Engineer: The target is a ketosteroid isomerase-like protein from Pseudonocardiaceae.

Target sequence: MSRHQQIIRTYTSGFATCDLARILSCVSDDLVWEFNGQQVGQGKAAFEEQMARDLASGAAEVTIERFVEQGDAVVALNRGRFVPHGESEGMPFVSAEAYTFVDDKISRIQTFQPMN

Starting binder: EEEEEEIEEVEEELARFLGPVYRDGLRVKSELIEGESLRELVRALAELSGGESPSPSEELVDRYVELVERRKR

A model of the two together, with the target as the first chain:
Amino acid sequence: MSRHQQIIRTYTSGFATCDLARILSCVSDDLVWEFNGQQVGQGKAAFEEQMARDLASGAAEVTIERFVEQGDAVVALNRGRFVPHGESEGMPFVSAEAYTFVDDKISRIQTFQPMN
Amino acid sequence: EEEEEEIEEVEEELARFLGPVYRDGLRVKSELIEGESLRELVRALAELSGGESPSPSEELVDRYVELVERRKR
């Protein structure tokens, strides 16, 4: 498993345990992130604010089924479920998340998640 | 160019198997991923999309990968 793939596993695990510090430790200060082709935001401070809101809503239990990696680009192919806090059942999802690295920090996250 | 039109035609055909979200993701990432890695990505997205639709043919996948590689040269 490559170093970039290890970083993605660390990053992803933070959503299951609601570990904001772990998530933030993996990203660059000038991170840009997108959802289904639209930029959501930029900058680590804005990302921290959004992640804090997401983690307050619930946990995402993610299995990374496969990585596809070339150079500084890594795509994780995910299957998981989102469990709102206080609920026993989760909502299943699949997604492809594309990560672009600068050195050993994630500098771009592009989430592709088909909607129901 | 004729090459860009051909790639767009193949991407539209792939969307029938992957859906528009993964087709758009593939279009963005094909700028950074090529060759065997791109072939693997197309197959993996089709598997992740799952469900009732059949997978794209190997010929369609091969054509896409070759067109993307040619564009980058």
């Amino acid at each position: 498993m490559s170093r970039h793939q290890q970083i993605i596993r660390t990053y992803t695990s933070g959503f299951a345990t609601c570990d904001l510090a772990r998530i933030l430790s993996c990203v660059s200060d000038d991170l840009v992130w997108e959802f289904n082709g639209q930029q959501v935001g930029q900058g680590k401070a804005a990302f921290e604010e959004q992640m804090a809101r997401d983690l307050a809503s619930g946990a995402a239990e993610v299995t990374i089924e496969r990585f596809v990696e070339q150079g500084d680009a890594v795509v994780a192919l995910n299957r998981g479920r989102f469990v709102p806090h206080g609920e026993s059942e989760g909502m299943p999802f699949v997604s492809a998340e594309a990560y672009t690295f600068v050195d050993d920090k994630i500098s771009r996250i592009q989430t592709f998640q088909p909607m129901n | 160019e004729e090459e860009e039109e051909e790639i767009e035609e193949v991407e539209e055909e792939l969307a029938r198997f992957l859906g528009p979200v993964y087709r758009d993701g593939l279009r963005v990432k094909s700028e950074l991923i090529e060759g065997e890695s791109l072939r693997e990505l197309v197959r993996a997205l089709a598997e992740l999309s799952g469900g009732e639709s059949p997978s794209p043919s190997e010929e369609l996948v091969d054509r896409y990968v070759e067109l993307v590689e040619r564009r980058k040269r």

Analyst: All structures and binding outcomes here come from computation, not measurement.

Engineer: What does the binder substitution I33F do? I33, in a loop, only grazes target Q70, A73 and V75.

Analyst: The mutant is predicted to bind much more tightly and becomes the parent sequence. F33 packs against those three residues plus target V68 and E69. The larger ring probably fills a partly hydrophobic patch that isoleucine hardly reaches.

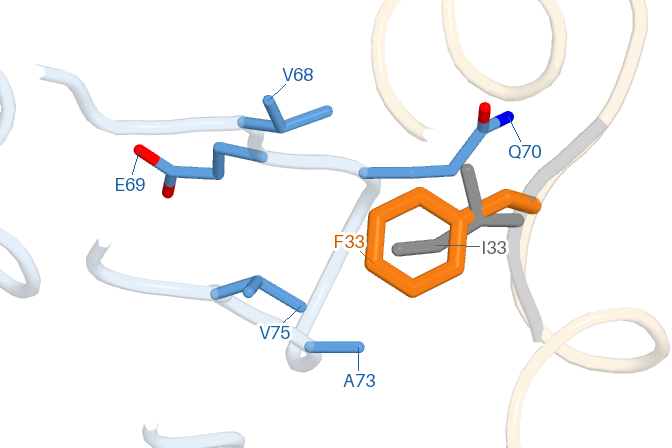
I33F near target V68, Q70, A73 and V75, with the old side chain gray, the new one orange and target residues blue. Throughout, dashed lines are the polar contacts of just the one model drawn; the description keeps to bonds found in a majority of the models.

Engineer: And V21T+L48F? In helix 2, V21 touches target F112, Q113 and P114. In helix 3, L48 touches target L77, R79 and V94 through A96.

Analyst: The calculation disfavors the pair, so the parent sequence stays. T21 keeps valine's contacts. F48 gains target N78 and a backbone hydrogen bond to R79 but leaves S95 and A96, while binder A44 loses target L77. The ring may shift helix 3, though either substitution could be responsible.

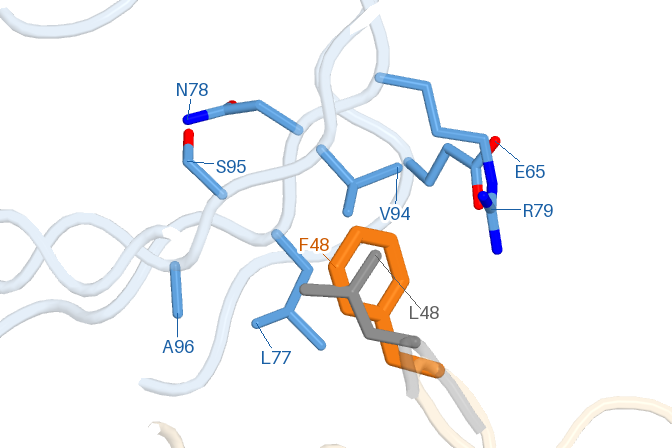
L48F with target L77, N78, R79 and V94.

Engineer: What about K29F? This helix 2 lysine lies against target A98 and hydrogen-bonds to Q110.

Analyst: It is favored by the calculation and joins the parent sequence. F29 gives up the hydrogen bond and packs on target V75, A98 and F112. These nonpolar strand residues likely suit a ring better than a charge.

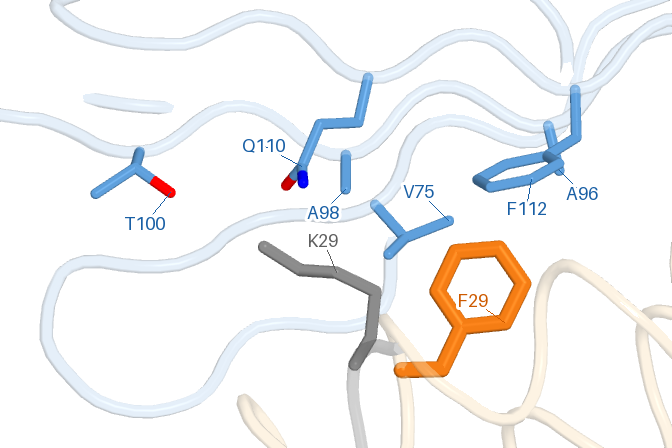
K29F with target V75, A98, Q110 and F112.

Engineer: L41F? In helix 3, L41 rests on target V68 and V75.

Analyst: Predicted binding is much weaker, and leucine stays. F41 adds target L77, but binder Y22, F29 and F33 lose target A96, A98 and A73, respectively. Extra bulk here may prop the binder away from the sheet.

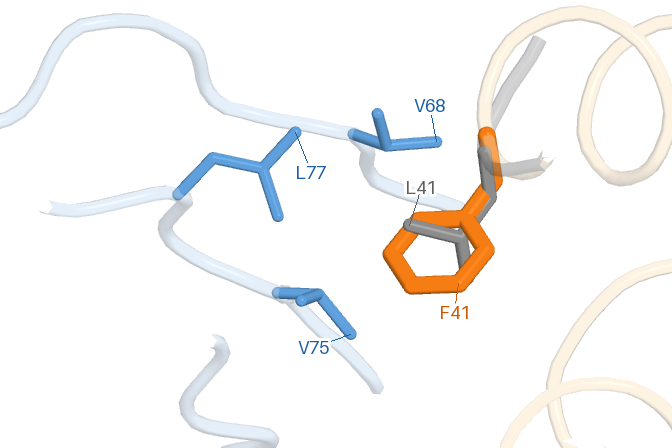
L41F with target V68, V75 and L77.

Engineer: How does V21L+A44M fare? V21 meets target F112 through P114, and A44, in helix 3, meets target R66 and L77.

Analyst: The calculation strongly disfavors it, so neither is kept. L21 adds target N36 and M44 adds V68, while target A96 trades binder Y22 for F29. One or both larger side chains may crowd the interface despite touching more of it.

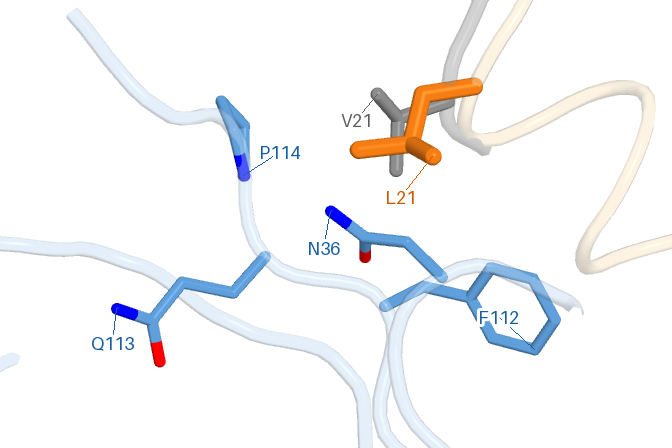
V21L with target N36, F112, Q113 and P114.

Engineer: S37A? This helix 3 serine touches target Q70.

Analyst: Predicted binding is about the same, and serine stays. Alanine also touches target Q70, so the hydroxyl seems dispensable.

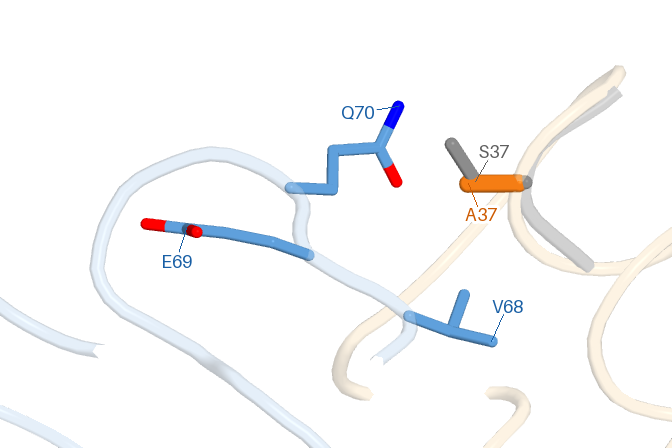
S37A with target V68, E69 and Q70.

Engineer: What of V21T+L48F now that the binder carries F29? V21 still touches target F112 through P114, while L48 touches only target L77 and V94.

Analyst: Here the pair is predicted to bind more tightly, and both enter the parent sequence. T21 preserves the contacts, and F48 adds target E65 and N78. Binder D24 gains target F112, and binder F29 gains A96. With F29 present, leucine has fewer contacts to lose and the ring settles differently, which may explain the reversal. Neither substitution can be credited alone.

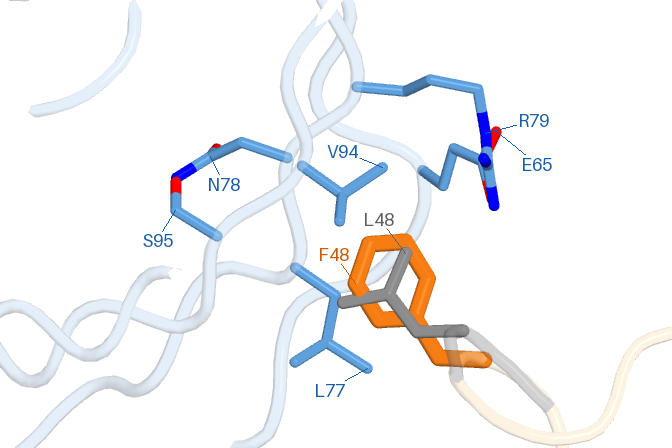
L48F with target E65, L77, N78 and V94.

Engineer: L18M, in helix 1, where leucine has no lasting target contact?

Analyst: The calculation is indifferent, and leucine stays. Methionine does not engage the target either.

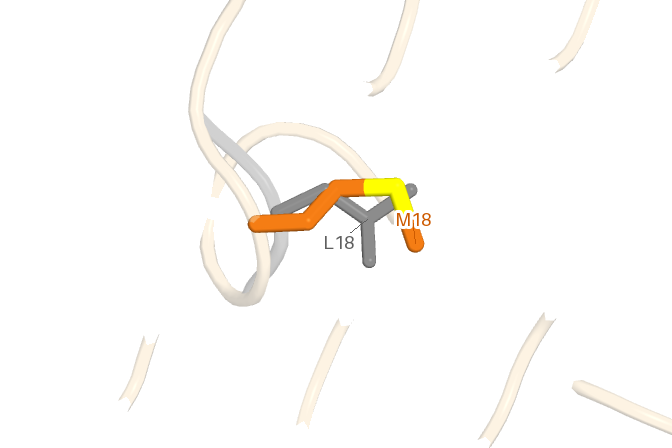
L18M, with no target residue near enough to draw.

Engineer: D24N+F48Y? D24, in helix 2, touches target F112, and F48 touches target E65, L77, N78 and V94.

Analyst: The prediction hardly moves, so neither is adopted. N24 only brushes target F112, and Y48 trades target N78 and V94 for R66. Binder Y22 gains hydrogen bonds to the backbone of target S95 and A96, but binder F29 loses A96 and A98. Gains and losses may cancel.

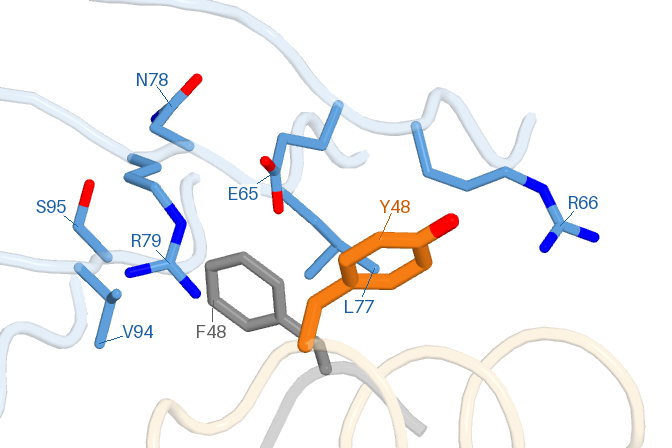
F48Y with target E65, R66, L77 and V94.

Engineer: S49A, at a helix 3 position without steady target contact?

Analyst: It is neither favored nor disfavored, and serine remains. Alanine generally suits helices, but it adds no contact here.

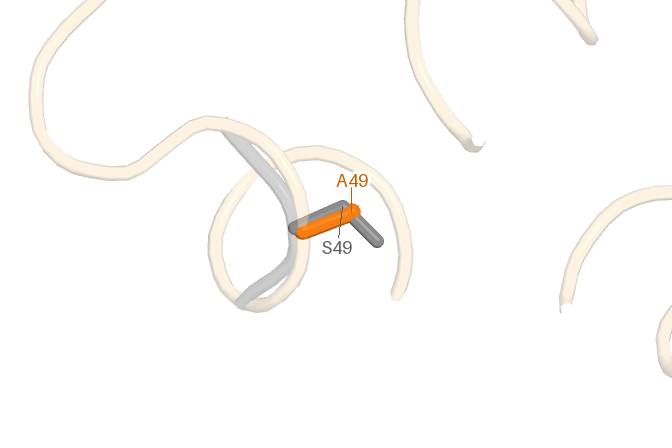
S49A, with no target residue close enough to show.

Engineer: What does S37A do in the current parent sequence, where S37 hydrogen-bonds to target Q70?

Analyst: Predicted binding is again similar, and serine stays. Alanine loses the bond but still touches target Q70. The bond probably adds little, since water can satisfy the same groups.

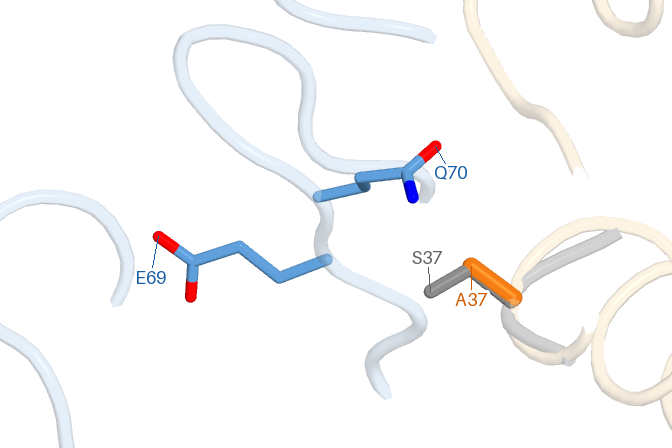
S37A with target E69 and Q70.

Engineer: S53D? This loop serine makes no persistent target contact.

Analyst: The calculation shows no real change, so it is not kept. The new charge finds no partner on the target.

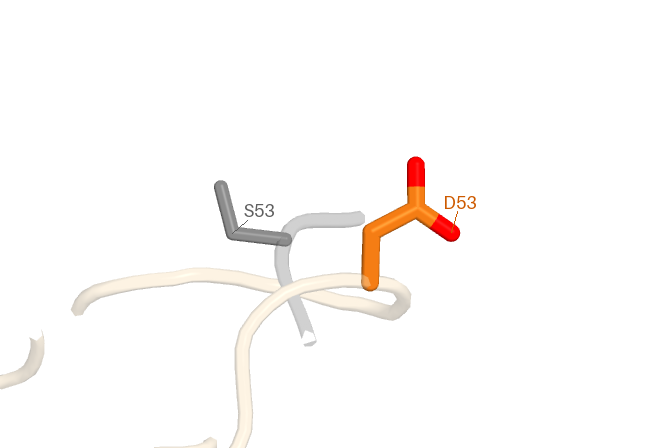
S53D, with no target residue within drawing range.

Engineer: L18M+E34S? L18 is off the interface, and loop residue E34 hydrogen-bonds to target Q70 through its backbone.

Analyst: The mutant is predicted to bind about as well, and the parent sequence stands. M18 remains out of contact. S34 keeps the backbone bond and adds another to target Q70, with no evident benefit.

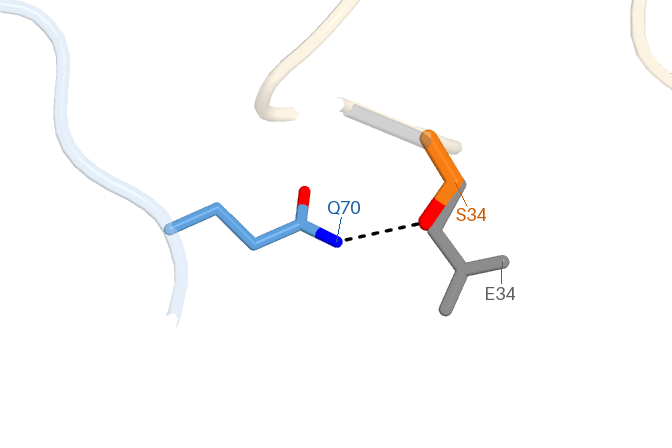
E34S with target Q70.

Engineer: F29D? The ring sits on target V75, A96, A98 and F112.

Analyst: This mutant is predicted to bind far more weakly, so F29 stays. Aspartate scarcely reaches target V75 and A98, and binder Y22, D24 and F48 also lose contacts. A short, charged side chain likely leaves the hydrophobic patch unfilled and is costly to shield from water.

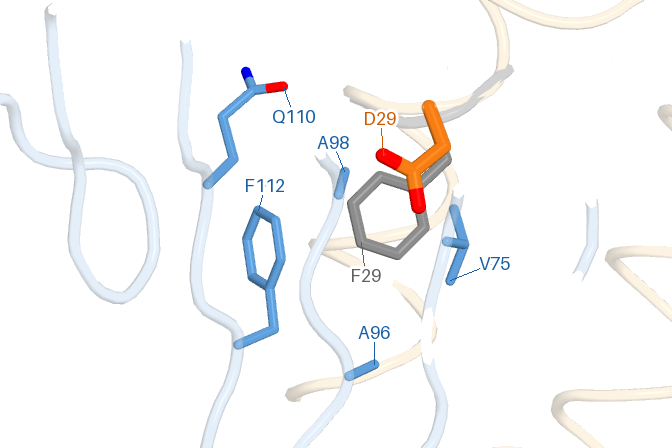
F29D with target V75, A96, A98 and F112.

Engineer: Y22L? This helix 2 tyrosine covers target S95, A96, F112 and P114.

Analyst: The calculation rates the two about equally, and tyrosine is retained. L22 keeps only target P114, while binder F29 gains target E97. The contacts do not explain why the loss is tolerated.

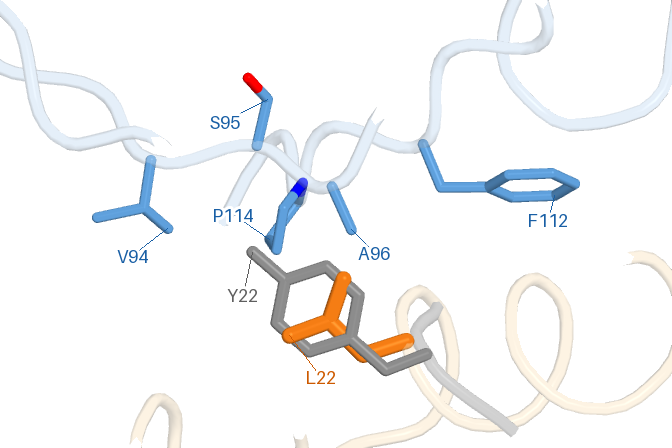
Y22L with target S95, A96, F112 and P114.

Engineer: F17Y+S37A? F17, in helix 1, has no steady target contact, and S37 hydrogen-bonds to target Q70.

Analyst: Predicted binding is essentially unchanged, and neither carries forward. Y17 stays off the interface, and A37 touches target Q70 without the bond, as it does alone.

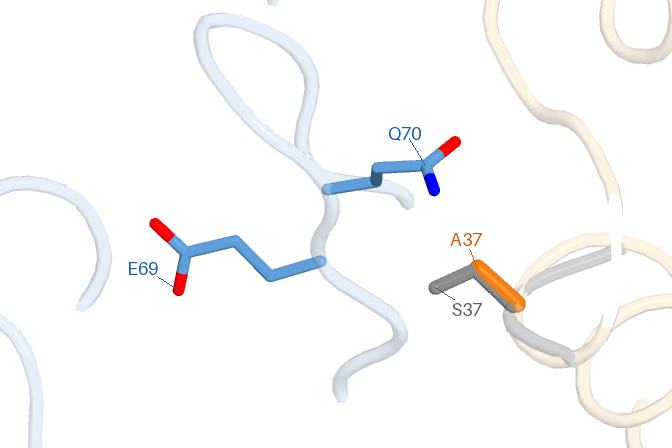
S37A beside target E69 and Q70.

Engineer: E40M? In helix 3, E40 forms a salt bridge with target R66 and touches V68.

Analyst: The calculation has no clear preference, so glutamate stays. M40 holds neither contact. The salt bridge appears dispensable, perhaps because binder E47 also pairs with target R66.

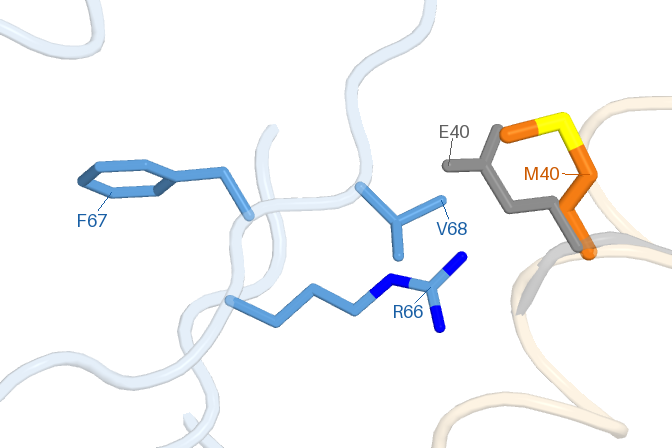
E40M with target R66, F67 and V68.

Engineer: D24F+L41M? D24 touches target F112, and L41 touches target V68 and V75.

Analyst: The pair is predicted to bind more weakly and is dropped. F24 adds target N36 and G37, and M41 keeps leucine's partners. However, binder F29 loses target A96, and binder S37 loses its hydrogen bond to target Q70. Either substitution might unsettle the fit.

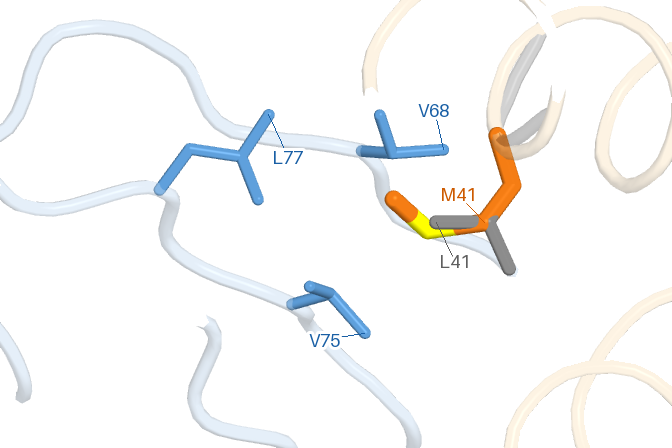
L41M with target V68, V75 and L77.

Engineer: E36D, in helix 3, where glutamate makes no stable target contact?

Analyst: Predicted binding stays level, and glutamate remains. Aspartate keeps the charge and likewise has no target partner.

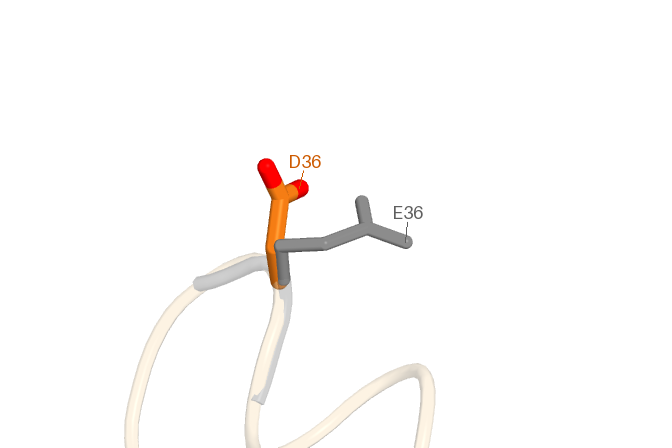
E36D, with no target residue close enough to draw.

Engineer: Which design is best overall?

Analyst: The one carrying V21T+K29F+I33F+L48F. It has a confidently modelled interface and is predicted to bind much more tightly than the starting binder.

Its sequence is: EEEEEEIEEVEEELARFLGPTYRDGLRVFSELFEGESLRELVRALAEFSGGESPSPSEELVDRYVELVERRKR

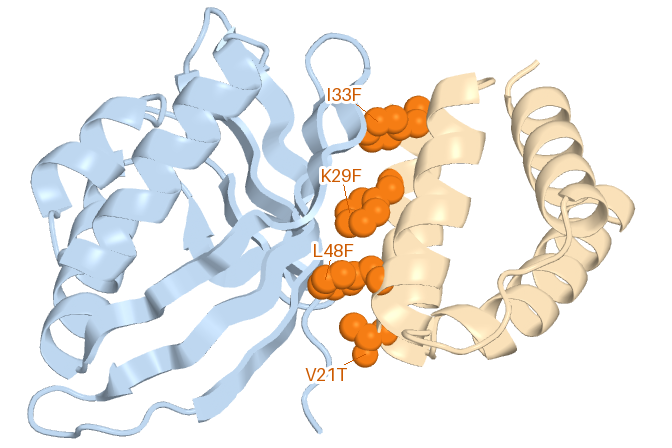
The final complex, with the target pale blue, the binder pale orange and side chains that differ from the start as orange spheres.

Engineer: What does this target want from a binder?

Analyst: The predictions favor hydrophobic cover of its exposed strands. The clearest gains come from phenylalanine at binder position 33, over target V68, A73 and V75, and at position 29, over target V75, A96, A98 and F112. Phenylalanine at 48, on target L77 and V94, is favored together with threonine at 21, beside target F112 through P114, but only once F29 is present. Binder position 41 does best with leucine among the residues tried, and 22 accepts tyrosine or leucine.

The calculation is largely indifferent to the polar contacts that binder positions 34, 37 and 40 make with target Q70 and R66, and to substitutions off the interface. It disfavors charge at binder position 29, a ring at 41, and the enlarging pairs V21L+A44M and D24F+L41M. Added bulk seems to pay only where it fills space without displacing the neighboring contacts.